Client: The target is GTP-dependent dephospho-CoA kinase from Archaea.

Target sequence: MHVLPDKLRDLLKTPVGTLVDEKGLIKILRNKKKIISIGDQVTYTILKNEIEPSFCVVDFKTKRGACPKEIVDVLKSFGKKSVVVENPAGTLSDDLFNTIKLAVDSLDVGSLRIEVVGEEDLASLPAIFFAPPDATIIYGLPNKGVLVVKPTKDMKEKVKEVLDEM

Starting binder: QSLLRYSSEYIEKSLPLSREDGAKIAEIIIDLKGKLYEMGVPPKKAREISFEAWLELVKEIQQ

This is the structural model for those sequences.
Amino acid sequence: MHVLPDKLRDLLKTPVGTLVDEKGLIKILRNKKKIISIGDQVTYTILKNEIEPSFCVVDFKTKRGACPKEIVDVLKSFGKKSVVVENPAGTLSDDLFNTIKLAVDSLDVGSLRIEVVGEEDLASLPAIFFAPPDATIIYGLPNKGVLVVKPTKDMKEKVKEVLDEM
Amino acid sequence: QSLLRYSSEYIEKSLPLSREDGAKIAEIIIDLKGKLYEMGVPPKKAREISFEAWLELVKEIQQ
Repeated sequence: MHVLPDKLRDLLKTPVGTLVDEKGLIKILRNKKKIISIGDQVTYTILKNEIEPSFCVVDFKTKRGACPKEIVDVLKSFGKKSVVVENPAGTLSDDLFNTIKLAVDSLDVGSLRIEVVGEEDLASLPAIFFAPPDATIIYGLPNKGVLVVKPTKDMKEKVKEVLDEM
Repeated sequence: QSLLRYSSEYIEKSLPLSREDGAKIAEIIIDLKGKLYEMGVPPKKAREISFEAWLELVKEIQQ
């Protein structure tokens, strides 16, 4: 039994933010300027509602495999800049971790699409840890909705404990 | 090995640091990563480039 998998599982399962549906998400984001979106579906949803993230992290996958063409087309339409980063399943690679830090360091430039070859679900950890206090991080929970996360000092401390153990 | 050490410590040690300098460095590295992919470098091979190597490339560009 790995302590890291249990701790990470607990962090990802507990309500670390506000769980909302699409209507609630759009209402919350209407007055937000620094949005970080992690996941294909949530990013598709905000783009279809004319809300752009500063950067997104996507992997072009669903639980059944390939992402629908409409979602891919909308996601690829976003981003004056894009990068492609490999992140093997169940990992948080140095390249993905550092790419997210770079994206946060240049957050005001905006319009960046980070494409992940592999799995992107651990990208929320560096996103929350590095984000400025006025940023909003969003990611989807399948069949439950969208988590809206404020990168508070308390949340960053919890994420730091997970990152330090990885 | 700490992931935090690679991203923060190398920037602080290698280049003069301000928030504007950090943002400029980040933008340059993002542009370079995008260009490598456009040139056909596979992401698996691009992942082998260390963060320190990216910072060294920035130093060469700024000369």

Consultant: All structures and binding changes here are computed predictions, not measurements.

Client: In the first step, which way do the binder mutations p.Ile11Lys, p.Glu27Arg and p.Ile30Leu shift affinity?

Consultant: Ile11 grazes target Lys101, Glu27 forms a salt bridge with target Lys81 and touches Val109, and Ile30 rests against target Leu102 and Leu112. Predicted affinity drops sharply. No reliable binding arrangement emerges, so explanations are inferences, but both new positive charges could repel the target's lysines.

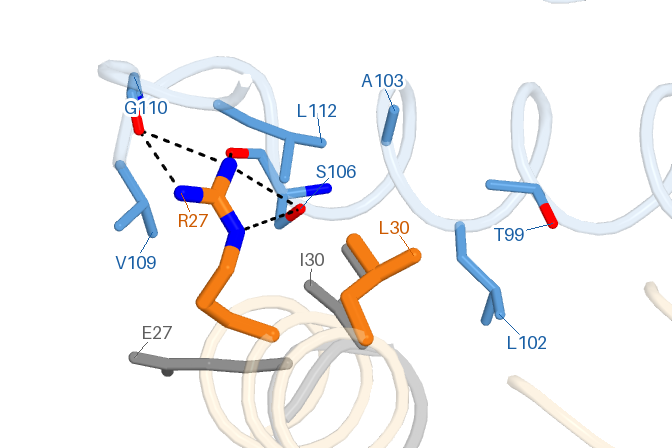
Binder p.Ile30Leu and p.Glu27Arg with target Leu102, Val109 and Leu112, showing old side chains in gray, new ones in orange and target residues in blue. Only one of the repeated predictions is pictured each time, with dashes for its possible hydrogen bonds; the discussion ignores those that don't recur across predictions.

Client: Would p.Leu4Met with p.Ile29Lys strengthen the grip?

Consultant: Leu4, in the binder's opening loop, brushes target Lys160 and Asp164, while Ile29 on helix 2 leans on target Leu102. No, the modelled grip weakens greatly, and the binder's placement is uncertain. A charged lysine is probably a poor partner for that hydrophobic target leucine.

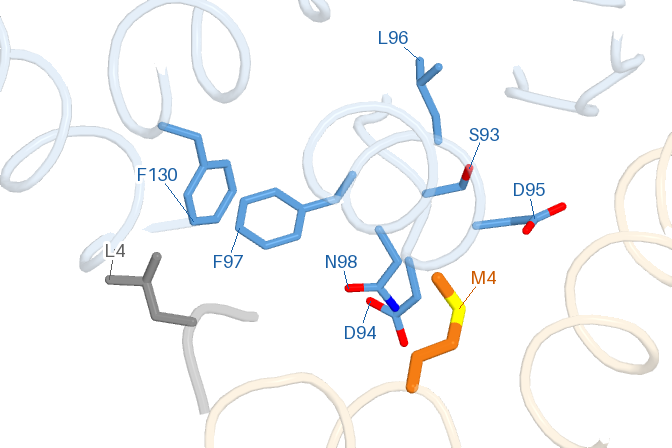
Binder p.Leu4Met, overlaid on the earlier pose, with target Asp94, Phe97 and Phe130.

Client: Is p.Ala23Tyr with p.Pro43Arg an upgrade over the incumbent, our best design so far?

Consultant: Ala23 on helix 2 lightly touches target Asp105 and Ser106, and Pro43 on helix 3 sits against target Val84 and Glu86. No, it's a large predicted downgrade, with no trustworthy contacts to inspect. These particular bulky replacements may fit poorly.

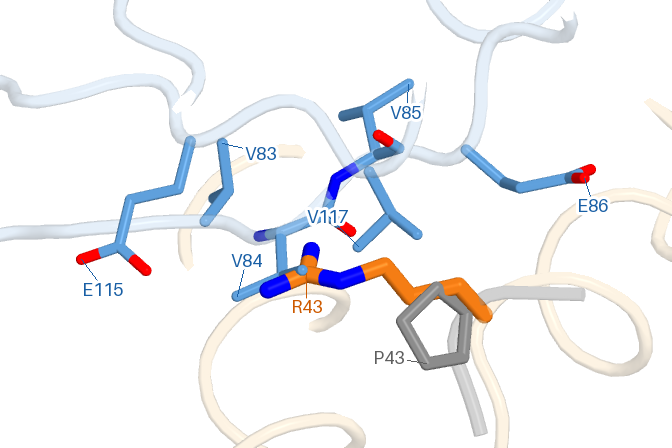
Binder p.Pro43Arg, overlaid on the earlier pose, with target Val84, Glu86 and Val117.

Client: Where does affinity go with p.Leu4Phe and p.Lys33Leu?

Consultant: Leu4 only skims the target, but Lys33 on helix 2 lies against target Val83 and Thr99 and pairs with Asp95. Affinity is expected to fall steeply. The complex is poorly defined, though leucine cannot make that salt bridge, which may contribute.

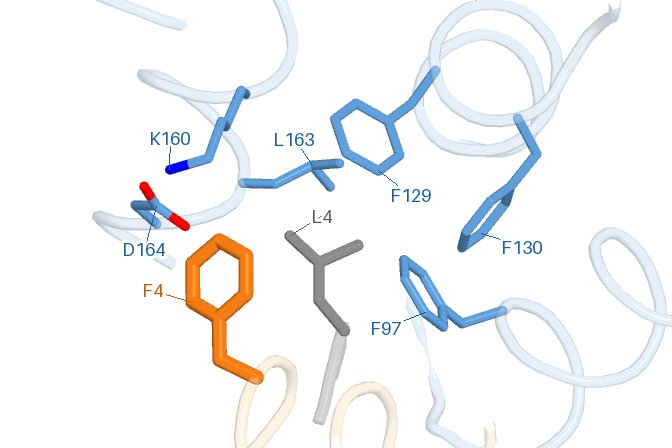
Binder p.Leu4Phe, overlaid on the earlier pose, with target Phe97, Lys160 and Asp164.

Client: Would p.Leu3Asn, p.Gly22Ser and p.Ala46Asn tighten binding?

Consultant: The originals, in the loop, helix 2 and helix 3, graze target Phe97, Asp105 and Asp95 respectively. No, computed binding is far weaker, without a settled pose. Such faint contacts don't explain so large a loss.

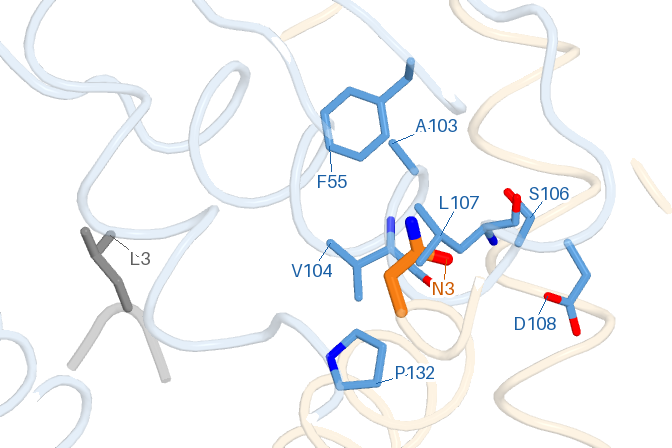
Binder p.Leu3Asn, overlaid on the earlier pose, with target Val104, Leu107 and Pro132.

Client: Do p.Gly34Thr, p.Ala46Asp and p.Phe51Asn improve on the incumbent?

Consultant: Gly34 brushes target Ser82 and Val83, Ala46 brushes target Asp95, and Phe51 on helix 3 covers target Asn98 and Leu102. No, they're a major predicted downgrade. The new contacts are unclear, but an acid beside target Asp95 and the loss of an aromatic ring are both plausible costs.

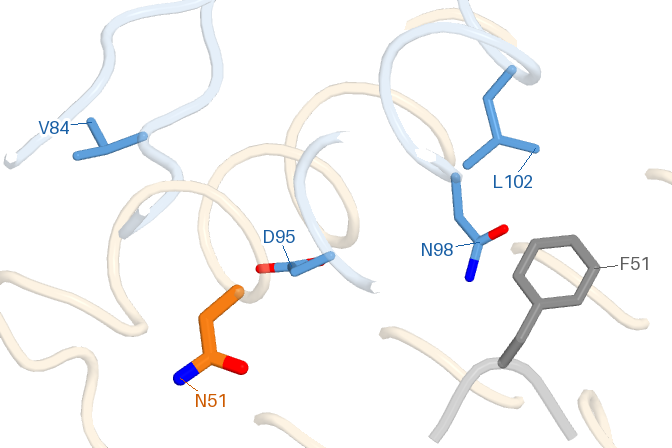
Binder p.Phe51Asn, overlaid on the earlier pose, with target Asn98 and Leu102.

Client: Predict how p.Leu3Tyr, p.Ala26Met and p.Lys33Arg shift affinity.

Consultant: Leu3 skims target Phe97, Ala26 on helix 2 nestles against target Leu102, and Lys33 meets target Val83, Thr99 and Asp95. The modelled shift is far downward, leaving no dependable pose. Arginine keeps the charge, so methionine crowding target Leu102 is a likelier cause, though it isn't tested alone.

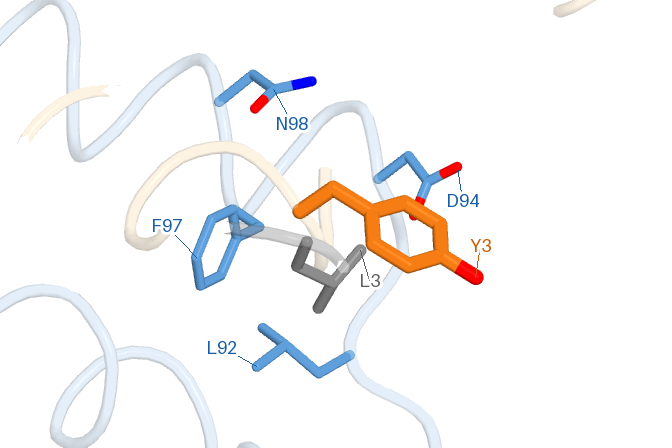
Binder p.Leu3Tyr, overlaid on the earlier pose, with target Asp94, Phe97 and Asn98.

Client: Would p.Gln1Asn with p.Glu27Gln give a firmer hold?

Consultant: Gln1, at the binder's tip, has no lasting contact, while Glu27 meets target Lys81 and Val109. No, the predicted hold is much weaker, and the placement is doubtful. Glutamine keeps glutamate's size without its charge, suggesting that attraction to target Lys81 matters in this design.

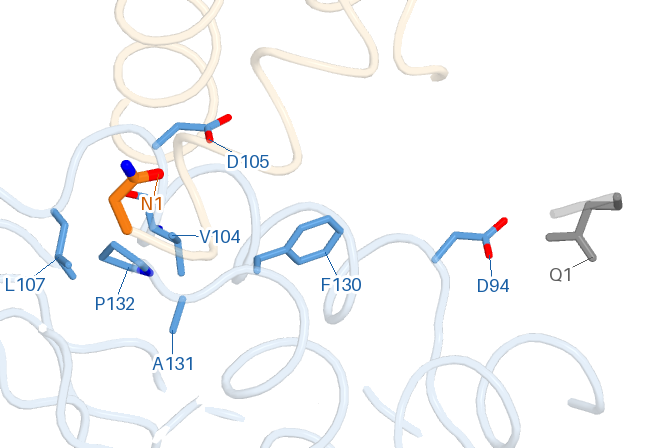
Binder p.Gln1Asn, overlaid on the earlier pose, with target Val104, Phe130 and Pro132.

Client: Is p.Leu4Ile with p.Arg47Asn an upgrade?

Consultant: Leu4 is peripheral, whereas Arg47 on helix 3 lies along target Glu86, Pro88 and Asp95, forming a salt bridge with Glu86. No, it's a predicted downgrade, though milder than the earlier ones. The pose is uncertain, but short, neutral asparagine presumably suits those acids less well.

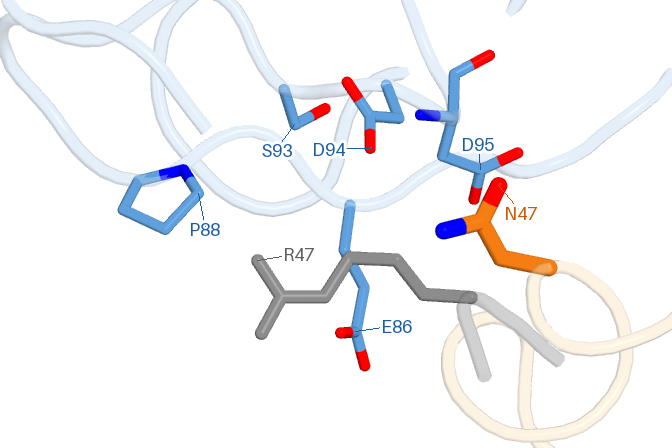
Binder p.Arg47Asn with target Glu86, Pro88 and Asp95.

Client: Which direction does affinity take with p.Ala26Phe and p.Asp31Gln?

Consultant: On helix 2, Ala26 touches target Leu102 and Asp31 forms a salt bridge with target Lys81. Computed affinity drops heavily, with no convincing complex. The ring may be too large for alanine's space, and glutamine gives up the charge pair; either could be responsible.

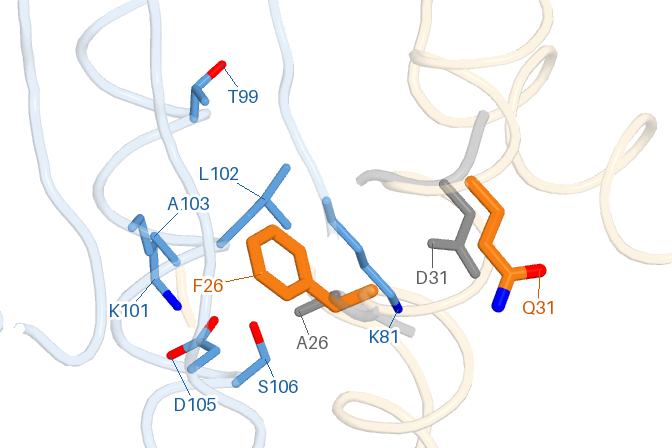
Binder p.Ala26Phe and p.Asp31Gln, overlaid on the earlier pose, with target Lys81 and Leu102.

Client: Would p.Ser8Phe with p.Pro43Ala strengthen binding?

Consultant: Ser8 on helix 1 has no consistent partner, and Pro43 rests on target Val84 and Glu86. No, predicted binding weakens greatly, and the binder has no clear placement. Alanine may offer that target strand too little surface, or the new ring may disturb helix 1.

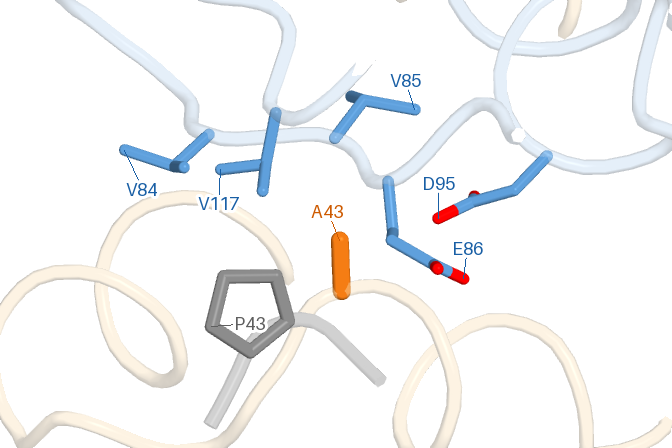
Binder p.Pro43Ala, overlaid on the earlier pose, with target Val84, Glu86 and Val117.

Client: Do p.Leu4Val, p.Ile30Leu and p.Lys44Leu beat the incumbent?

Consultant: Leu4 makes only glancing contact, Ile30 fits against target Leu102 and Leu112, and Lys44 on helix 3 touches target Glu86. No, they're a large modelled downgrade, with unresolved contacts. Both steps containing p.Ile30Leu fare badly, hinting that isoleucine's branching matters, but removing a positive charge beside target Glu86 could also hurt.

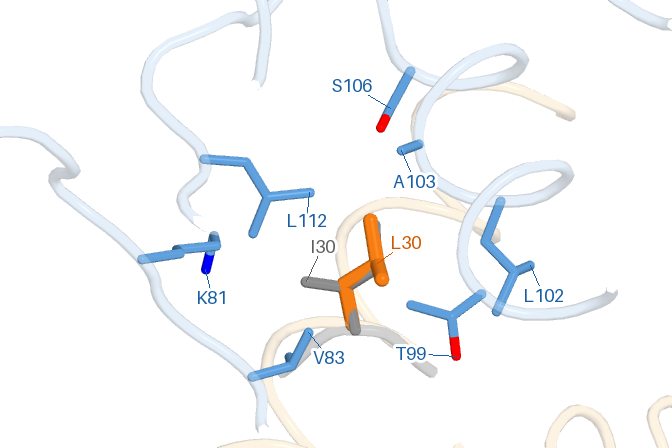
Binder p.Ile30Leu with target Val83, Leu102 and Leu112.

Client: How does affinity move with p.Ile11Phe, p.Ala26Gly and p.Ile29Val?

Consultant: Ile11 on helix 1 grazes target Lys101, while Ala26 and Ile29 both press on target Leu102. Predicted affinity falls a long way, and no pose is credible. Trimming both residues probably loosens the packing around that leucine, and glycine may also destabilize helix 2.

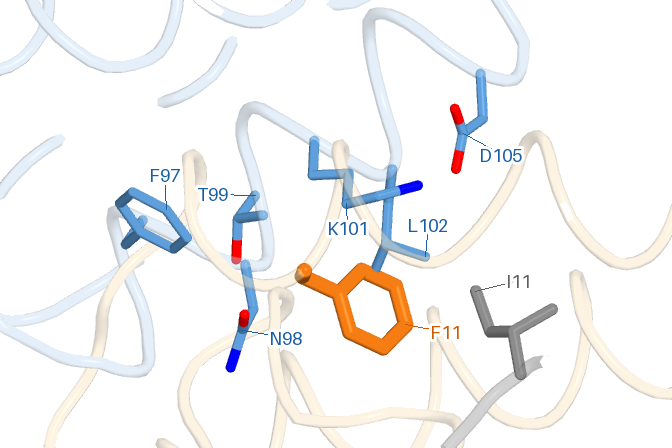
Binder p.Ile11Phe, overlaid on the earlier pose, with target Phe97, Lys101 and Leu102.

Client: Would p.Tyr10Phe with p.Gly22Arg strengthen the grip?

Consultant: Tyr10 on helix 1 has no stable contact, and Gly22 just reaches target Asp105. Yes, predicted binding strengthens greatly, and both mutations enter the new incumbent.

Phe10 now lies against target Asn98, Lys101 and Leu102. Arg22 forms a salt bridge with target Asp105, despite the nearby positive charge of target Lys101. Binder Ser7 gains hydrogen bonds to target Asp94 and Asn98 and touches Phe97. Meanwhile, binder Pro43 loses target Val84, and binder Arg47 loses target Glu86. Dropping the hydroxyl may let the ring settle against the target helix while arginine anchors its acidic end, but their shares can't be separated.

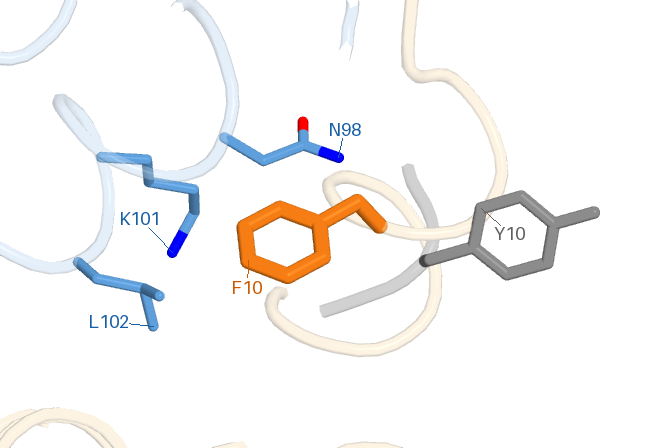
Binder p.Tyr10Phe, with the old binder overlaid on the new pose, beside target Asn98, Lys101 and Leu102.

Client: Are p.Ala23Lys, p.Lys33Arg and p.Pro43Leu an upgrade over that incumbent?

Consultant: Ala23 brushes target Asp105 and Ser106, Lys33 meets target Val83, Thr99 and Asp95, and Pro43 now rests only on target Glu86. Yes, they're a predicted upgrade, and all three are kept.

Arg33 retains target Val83 and the Asp95 salt bridge, loses Thr99, and adds a hydrogen bond to the target's Val84 backbone. Leu43 spreads across target Val84, Glu86 and Val117, while Lys23 only skims target Asp105, Ser106, Asp108 and Val109. Binder Ile30 gains target Val83, and binder Ser14 loses a hydrogen bond to target Lys101. The gain plausibly comes from arginine's extra hydrogen-bond donors and leucine's larger hydrophobic surface engaging the target's strands. Since p.Lys33Arg also appears in the seventh step, its companions probably account for that loss.

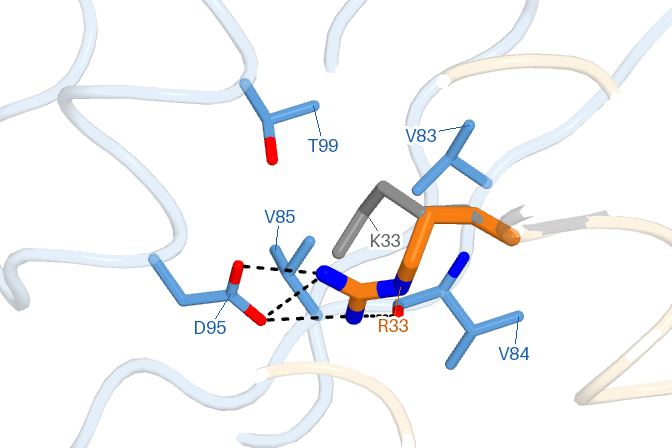
Binder p.Lys33Arg with target Val83, Val84 and Asp95.

Client: Which way do p.Leu4Gly and p.Tyr6Arg shift affinity?

Consultant: In the incumbent, Leu4 hydrogen-bonds through its backbone to target Asp94, which Tyr6 on helix 1 also touches. Neither way: predicted affinity is about unchanged, so the incumbent stays. Gly4 keeps the bond, which needs no side chain, and Arg6 touches target Asp94 without forming a salt bridge. Binder Leu3 gains target Phe97 and binder Arg47 pairs with target Glu86 again, with no evident net benefit.

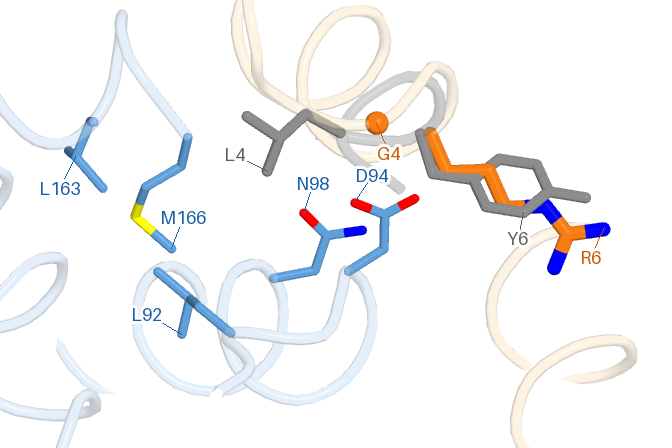
Binder p.Tyr6Arg and p.Leu4Gly with target Asp94, Asn98 and Leu163.

Client: Which design is best overall?

Consultant: The one carrying p.Tyr10Phe, p.Gly22Arg, p.Ala23Lys, p.Lys33Arg and p.Pro43Leu. It is predicted to bind far better than the start, and its modelled interface is well defined.

Final binder: QSLLRYSSEFIEKSLPLSREDRKKIAEIIIDLRGKLYEMGVPLKKAREISFEAWLELVKEIQQ

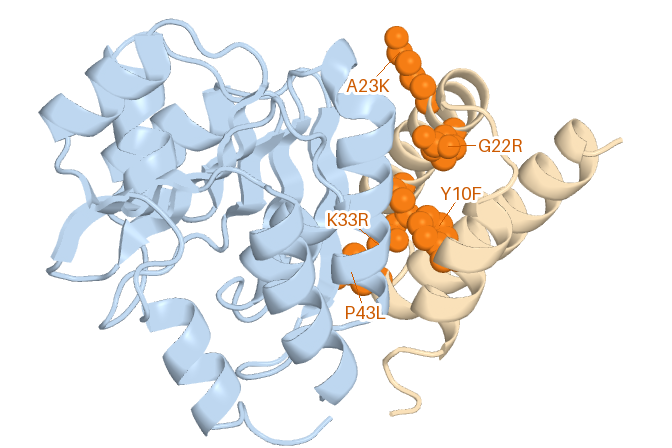
The whole final complex, with the target pale blue, the binder pale orange and side chains that differ from the start as orange spheres.

Client: What does this target want from a binder?

Consultant: The predictions favor a close hydrophobic fit around target Leu102, made by binder Phe10, a small Ala26, Ile29 and Ile30. To either side, they favor nonpolar side chains: binder Ile11 against target Phe97 and Phe130, and binder Leu43 against target Val84 and Val117, with binder Tyr37 also covering Val84.

Around that core, they favor matched polar partners: binder Arg22 for target Asp105, binder Arg33 for target Asp95 and the Val84 backbone, binder Asp31 for target Lys81, and binder Ser7 for target Asp94 and Asn98. Binder positions 4 and 6 appear more tolerant.

Because every step combines mutations, the cautions are inferences. On the binder, the predictions argue against resizing Ala26, charging or shortening Ile29, changing the branching of Ile30, removing the acids at 27 and 31, or removing the positive charges at 33, 44 and 47.